# A nanobody against a bacterial oxidoreductase domain, replacement by replacement

The nanobody covers a mixed surface on its target, a bacterial Gfo/Idh/MocA-like oxidoreductase N-terminal domain-containing protein. Two target loops offer lysines and exposed backbone, and beside them lies a hydrophobic patch formed by strands and the start of a helix.

Target sequence: MNNKRLGIGFIGGGFITRFHIQSLLAVRDVDVIGVMSKTLKSAEESADLANQIGVGDNAKAYKSITDMIADPKINALWVCSPNFARIETFEEIANAISSGKR

Starting nanobody: QVQLVESGGGMVQPGGSLRLSCAASGFTFEDYAMSWVRRAPGKGPEWVSDIFGGGDIIYYADSVKGRFTISRDNAKNTLYLQMNSLKPEDTALYYCVKYNGGDSLFDGSWGQGTQVTVSS

In silico complex, binder last:
Amino acid sequence: MNNKRLGIGFIGGGFITRFHIQSLLAVRDVDVIGVMSKTLKSAEESADLANQIGVGDNAKAYKSITDMIADPKINALWVCSPNFARIETFEEIANAISSGKR
Amino acid sequence: QVQLVESGGGMVQPGGSLRLSCAASGFTFEDYAMSWVRRAPGKGPEWVSDIFGGGDIIYYADSVKGRFTISRDNAKNTLYLQMNSLKPEDTALYYCVKYNGGDSLFDGSWGQGTQVTVSS
Repeated sequence: MNNKRLGIGFIGGGFITRFHIQSLLAVRDVDVIGVMSKTLKSAEESADLANQIGVGDNAKAYKSITDMIADPKINALWVCSPNFARIETFEEIANAISSGKR
Repeated sequence: QVQLVESGGGMVQPGGSLRLSCAASGFTFEDYAMSWVRRAPGKGPEWVSDIFGGGDIIYYADSVKGRFTISRDNAKNTLYLQMNSLKPEDTALYYCVKYNGGDSLFDGSWGQGTQVTVSS
């Protein structure tokens, strides 16, 4: 996929994540590629929703951030979790993205 | 039939260390994020740390960051909390919590807790 399309990996598969997925109906050139959540079932439900409403590009649920960001279609991460603990995880995600996207 | 059994609590002096364990059964452990939550005497529950199912997304409360380390062994269905540089304010009943369908700990499954007491 070229650099013009945004491929989103979501972290957080609950109600808030599904709300954001539905909001993407109004947004062009964005695809949901992966979802991680507190439970695999919730991540699966969110990925299924994305595919059903047409904003997913074969969206899948993941249990591991390393497995999710290995998909080359992902170039953006959307984190729907508490803000202060996120900083440590975000730095790890950024490093993994740099390594995989060079 | 979800069972969460915490262990490893005890009395330690300030600056000491403890390692808490939580044995989990009755569900597919690796499919669920887990949490440690603590309740000090006379206070409401305070979230301590979360770890996602795969073990590579981890969050900490500011009050414990740098001192506590959450981990999980998915092959042994066990959640851990390594607590270093313990302070009197860490004194609490520590609960292992399994997330269920949402992002709320109120909807989670809770163990009975293990007591940590930090005192001279």

Residues are numbered sequentially along each chain, without an antibody numbering scheme. The binder's CDR1 runs along target K38, T39 and L40 and reaches target K63. CDR2 covers target I11, M36 and I65, while CDR3 approaches target K38.

Each mutant is made from the best design so far, called the incumbent, and compared with it. All structures and binding outcomes here come from computational prediction, not from measurement.

## CDR1 and the lysine-bearing loops

The first mutant carries D31I. Binder D31 forms a salt bridge with target K63, rests against target L40 and shares a backbone hydrogen bond with that leucine. Predicted affinity falls sharply, and the mutant has no reliable modelled pose. Isoleucine might suit a leucine neighbor, but it cannot pair with lysine, so the acid probably matters more than added hydrophobic surface.

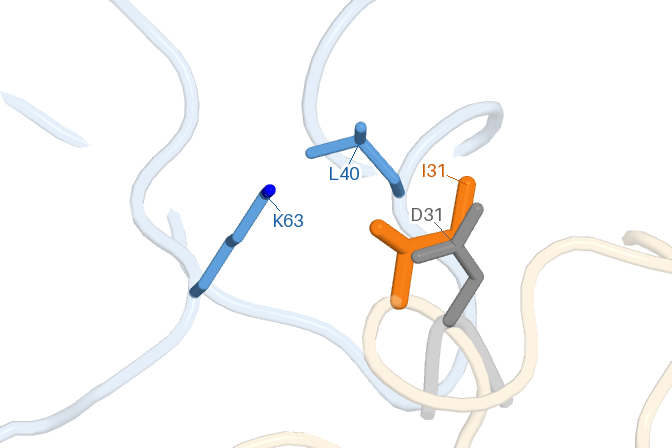
D31I beside target L40 and K63, with the old side chain in gray, the new one in orange and target residues in blue. Dashes in these pictures mark polar contacts in a single prediction; the text counts only contacts that most of the models share.

D31V/A33Q changes the same aspartate along with binder A33, which lies against target K38 and hydrogen-bonds to it backbone to backbone. The pair is computed to be highly unfavorable, leaving the binding geometry uncertain. Valine removes the charge, as isoleucine does, and glutamine may be too long where the backbones meet.

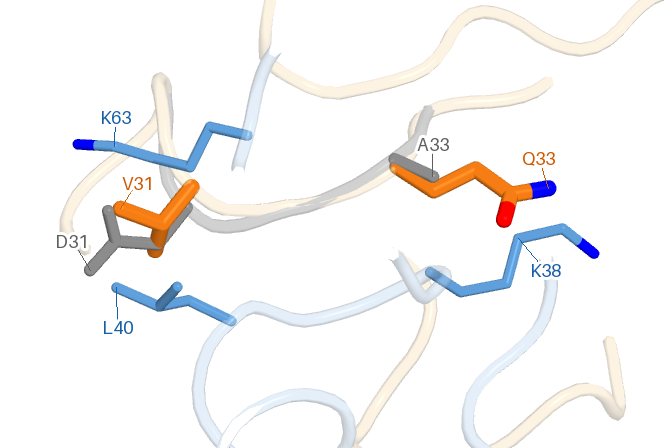
D31V/A33Q laid onto the incumbent's pose, with target K38, L40 and K63.

Next comes Y32W/G54S/Y99F. Binder Y32 contacts target T39, binder G54 makes a backbone hydrogen bond with target K63, and binder Y99 leans on target K38. This mutant is expected to be a much weaker binder and cannot be placed with confidence. The replacements look modest, but glycine permits backbone shapes that serine resists, and either aromatic change could also contribute.

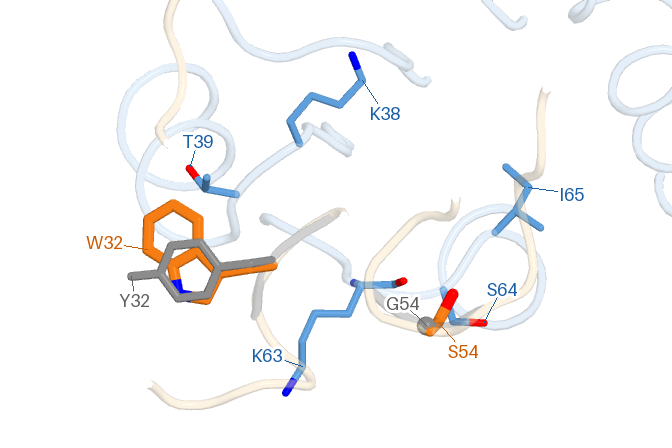
Y32W and G54S superimposed on the incumbent's pose, near target K38, T39, K63, S64 and I65.

## The helix start and neighboring loops

G54A/D56Q/D103P combines that glycine with two binder aspartates. D56 hydrogen-bonds to target S64 and to the backbone of target I65 and T66, whereas D103 only grazes target G14 and K38. Predicted affinity drops steeply, with no dependable pose to inspect. A short acid is well suited to the exposed amides at the start of a helix, so losing D56 is one plausible cause.

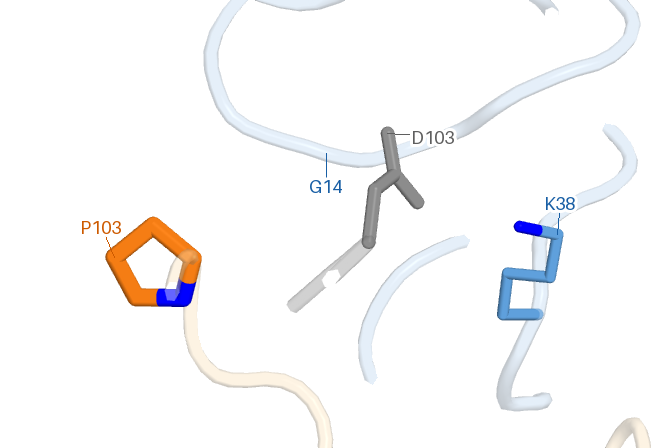
D103P laid onto the incumbent's pose, beside target G14 and K38.

In D56W/G102N, the aspartate facing target S64, I65 and T66 changes together with binder G102, which has marginal contact with target K38. The computed effect is strongly unfavorable, and the new contacts are unresolved. Tryptophan is unlikely to reproduce a compact set of hydrogen bonds, although its effect is not separated from that of G102N.

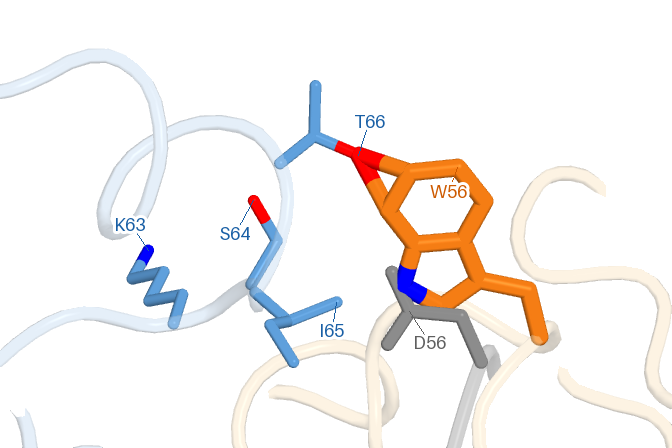
D56W with target K63, S64, I65 and T66.

E30R/Y32E/G101L alters binder E30, a salt-bridge partner of target K63, along with Y32 against target T39 and G101 at the fringe of target S42. A far weaker binder is predicted, without a convincing arrangement on the target. Arginine may repel the lysine, and glutamate gives up the aromatic surface next to the threonine.

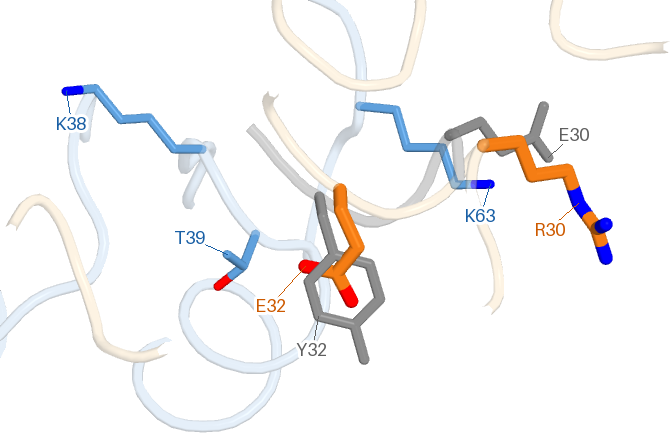
Y32E and E30R near target K38, T39 and K63.

With A33D/D56N/N100H, the affected binder residues are A33 against target K38, D56 at the helix start, and N100, which brushes target T39. Predicted affinity falls a long way, and no clear pose emerges. Asparagine retains the shape of aspartate but loses a charge that may suit the helix. An acid at position 33 could also lack room, despite the nearby lysine.

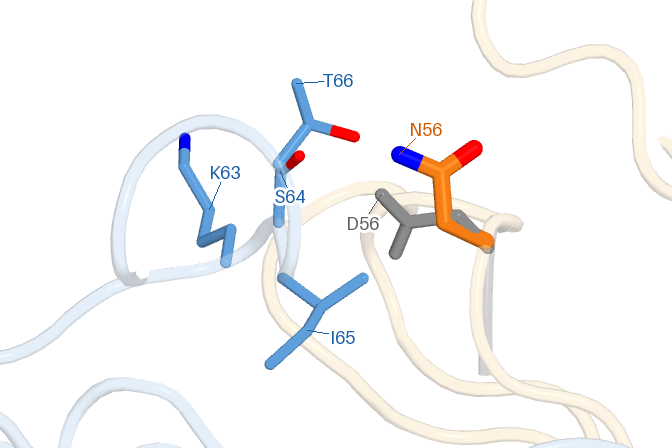
D56N overlaid on the incumbent's pose, with target K63, S64, I65 and T66.

D31Q/Y32R/G54Q revisits the binder residues that meet target L40, T39 and K63. The combination is computed to be very unfavorable, and its placement is uncertain. Removing an acid while adding a base probably works against binding to these lysine-bearing loops, and the loss of G54 may add strain. The starting design remains the incumbent.

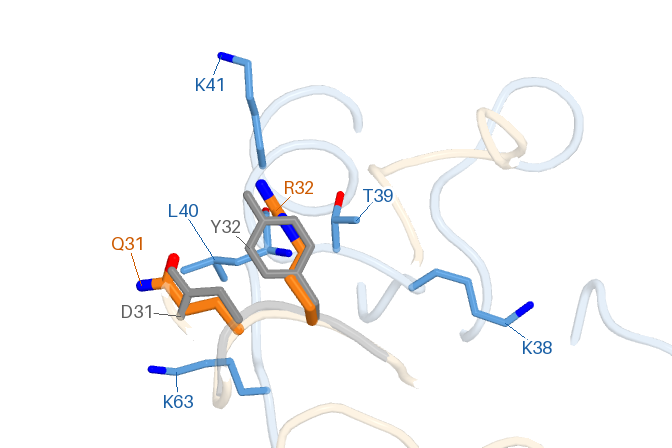
D31Q and Y32R laid onto the incumbent's pose, with target K38, T39, L40, K41 and K63.

## Around target K38 and K63

E30D/G53P shortens the binder acid paired with target K63 and puts proline in place of a CDR2 glycine that skims the same lysine. Predicted affinity rises, and this mutant becomes the incumbent. D30 keeps the salt bridge and P53 settles against target K38, while binder W47 loses contact with target F84 and binder Y59 with target S81 and A85. A shorter acid or a stiffer loop could reduce the cost of ordering the interface, but neither replacement can be credited alone.

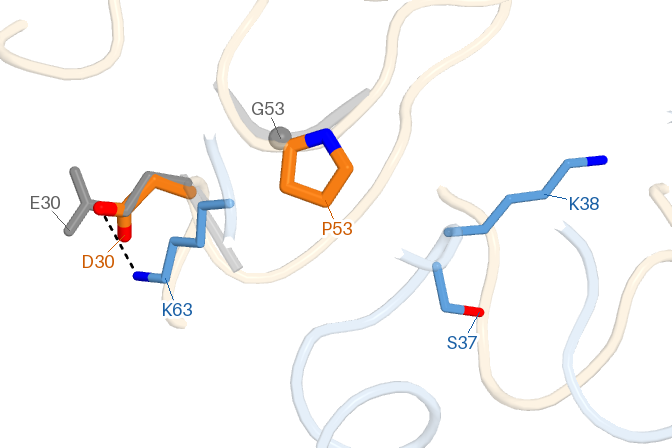
G53P and E30D with target S37, K38 and K63.

D30K/D103S reverses the charge facing target K63 and removes a CDR3 acid that lightly touches target G13, G14, F15 and K38. The mutant is expected to bind much more weakly and yields no trustworthy pose. Like the earlier arginine, lysine at position 30 would put two positive charges together, though neither base is tested alone.

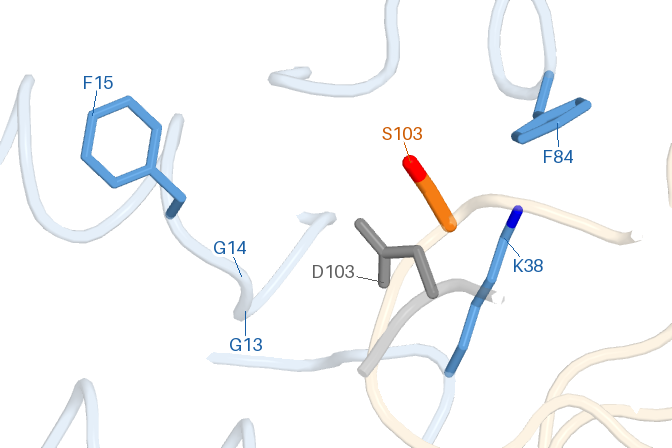
D103S among target G13, G14, F15, K38 and F84.

F52I replaces a CDR2 ring that sits against target I11, S37 and K38. The predicted loss of affinity is large, and the complex is too uncertain to assign contacts. Isoleucine is also hydrophobic, which suggests that the site needs the reach or flat shape of phenylalanine.

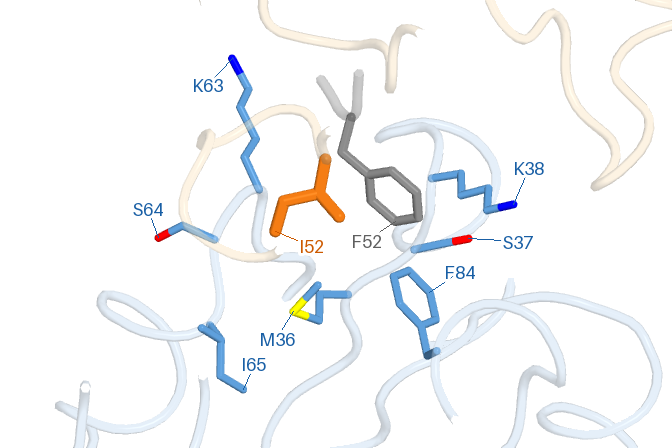
F52I with target M36, S37, K38, K63, S64, I65 and F84.

D31Q/P53S/Y99E changes the binder aspartate at target L40 and K63, plus the proline and tyrosine flanking target K38. Computed affinity falls markedly, with no well-defined binding mode. The result fits the other mutants lacking D31, and a new acid near the target lysine is apparently not enough to compensate.

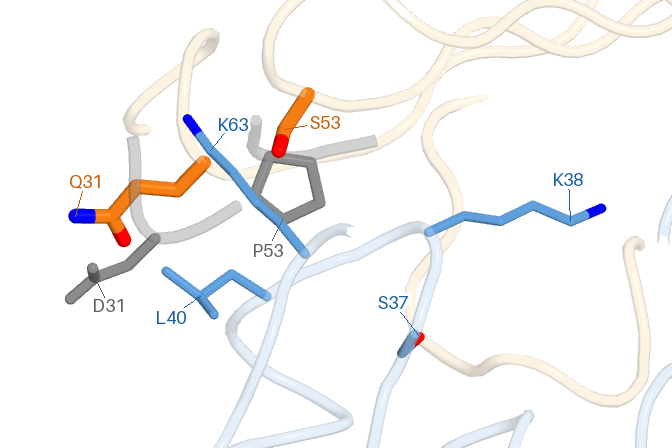
D31Q and P53S beside target S37, K38, L40 and K63.

D30E/Y99D restores the longer acid opposite target K63 and exchanges the tyrosine on target K38 for aspartate. This pair is computed to be unfavorable. Binder E30 still forms the salt bridge and D99 still touches target K38, so the contacts do not explain the decline. The aspartate gains no salt bridge and may cover the lysine's hydrocarbon stem less well than a ring.

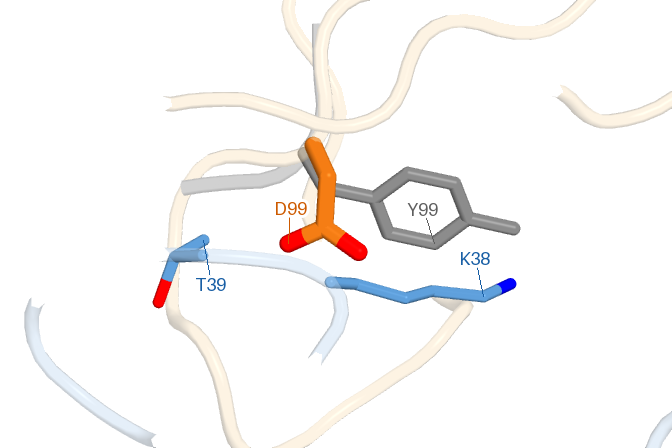
Y99D next to target K38 and T39.

F52I/D103S joins two earlier replacements, at the ring against target I11, S37 and K38 and at the acid near target G13 to F15. A much weaker binder is expected, and its position on the target is unresolved. Since F52I alone causes a large predicted loss, this says little about D103S except that it offers no rescue.

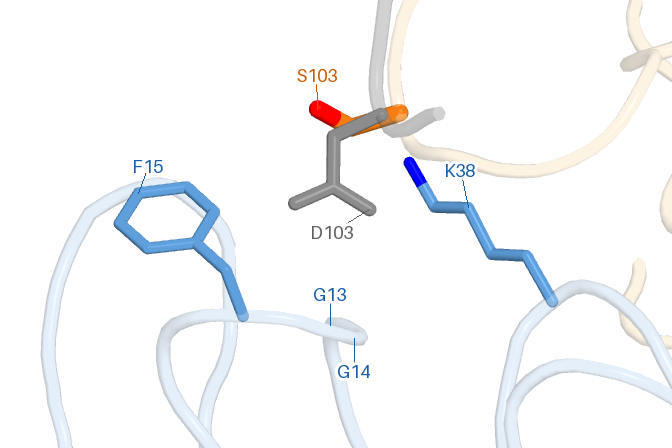
D103S laid onto the incumbent's pose, with target G13, G14, F15 and K38.

## The hydrophobic patch and its rim

I57L moves a branch in the CDR2 side chain that contacts target I11 and M36. The replacement is computed to be favorable and is carried forward. L57 keeps both partners and also reaches target I65. Binder D56 gains a hydrogen bond to target T66, while P53 loses its close contact with target K38. Leucine's shape probably lets this part of CDR2 sit more snugly against the helix.

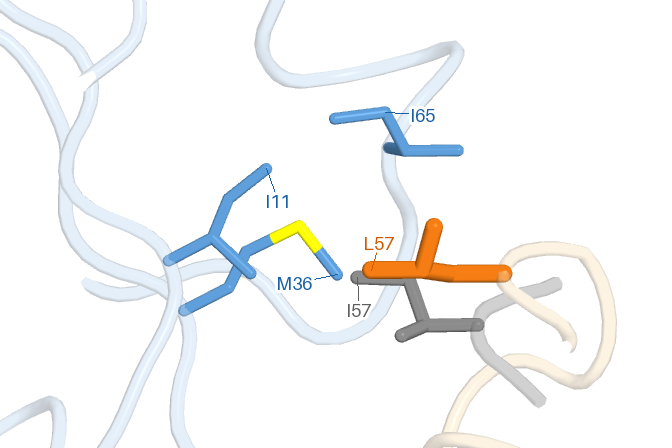
I57L with target I11, M36 and I65.

F52I is now made in the L57 incumbent, where the ring contacts target I11, M36, S37 and K38. Predicted affinity falls. The nanobody shifts, bringing its I52, L57 and Y59 against target F84 and its D50 into a hydrogen bond with target N83, while L57 leaves target M36. These new contacts apparently cannot make up for the ring, which may help fix the binder's position.

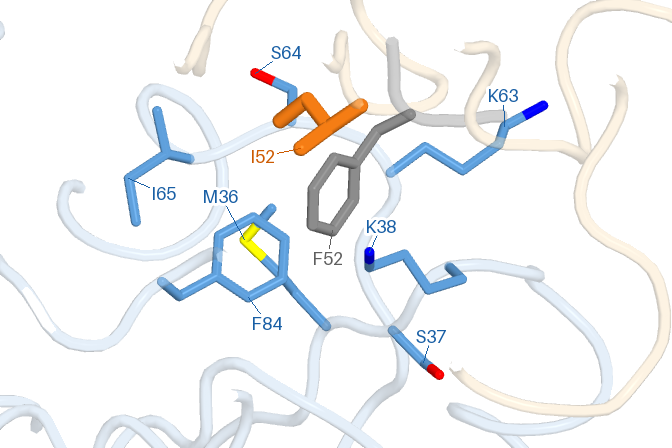
F52I in the L57 design, with target M36, S37, K38, K63, S64, I65 and F84.

P53G/L57W/L105P alters the binder proline now resting on target K63, the leucine on target I11, M36 and I65, and a CDR3 leucine with no consistent target partner. This mutant is expected to be a stronger binder and takes over as incumbent. W57 retains target I11 and I65, gives up M36 and extends to V79 and R102. Binder G53 only grazes target K63, and P105 still has no steady partner. The wider reach of tryptophan is a likely reason, though the other replacements could act through loop shape.

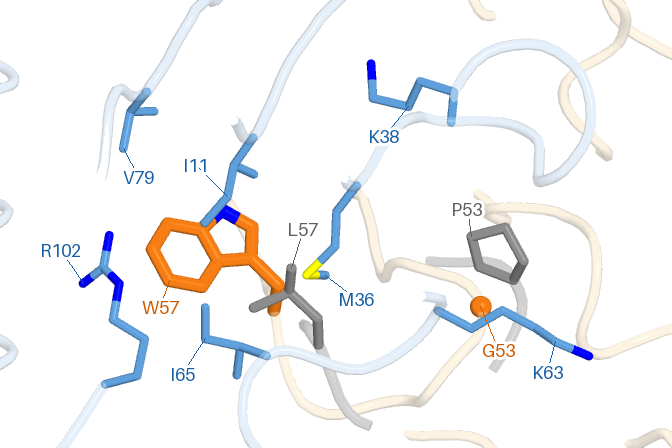
L57W and P53G with target I11, M36, K38, K63, I65, V79 and R102.

Y32R/Y59E/Y99W replaces three binder tyrosines: Y32 on target T39, Y59 in glancing contact with target I11 and V79, and Y99 on target K38. Predicted affinity declines, so the incumbent stays. R32 and W99 keep the same partners, E59 just reaches target R86, and binder D103 loses its contact with target G13. Arginine may be poorly suited to the positively charged loop, but the contacts single out no cause.

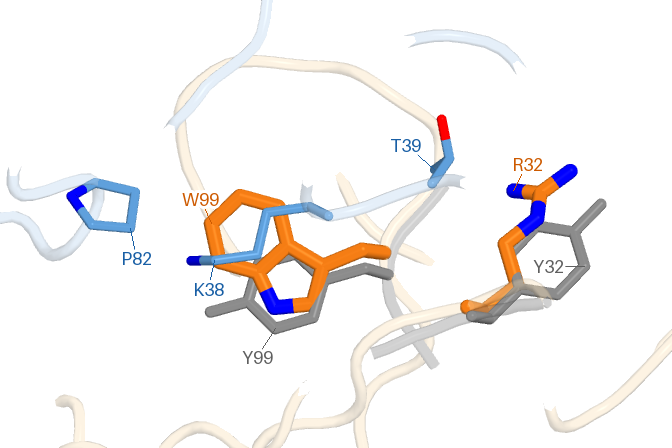
Y99W and Y32R near target K38, T39 and P82.

## The interface as a whole

The best design overall is the P53G/L57W/L105P mutant. It differs from the start by E30D/I57W/L105P, since position 53 has returned to glycine. Its predicted affinity is far higher than that of the starting nanobody, and its interface is modelled with confidence.

Final nanobody: QVQLVESGGGMVQPGGSLRLSCAASGFTFDDYAMSWVRRAPGKGPEWVSDIFGGGDWIYYADSVKGRFTISRDNAKNTLYLQMNSLKPEDTALYYCVKYNGGDSPFDGSWGQGTQVTVSS

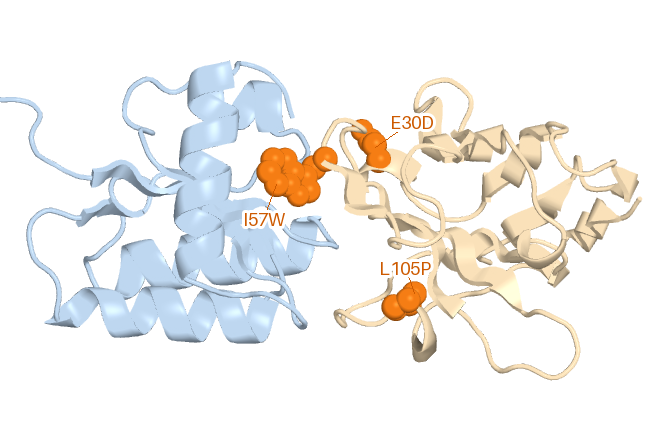
The final complex, with the target in pale blue, the binder in pale orange and side chains that differ from the start as orange spheres.

The predictions favor a binder that meets the target's lysines with acids: D30 and D31 at target K63, and D50, which is never varied, at target K38. Binder D56 supplies the hydrogen bonds at target S64 to T66. Small residues at binder positions 33 and 54 appear to allow backbone pairing, though they, like D56, are changed only in combination.

On the hydrophobic patch, the predictions favor phenylalanine at binder position 52. At 57, leucine outranks isoleucine, and the best design has tryptophan. Binder Y32 and Y99 cover target T39 and K38, while proline at 53 is dispensable.

The clearest things to avoid are isoleucine in place of D31 or F52. The combined mutants also argue, less directly, against positive charge in CDR1, extra bulk where the backbones meet, and any loss of the aspartate at the start of the target helix.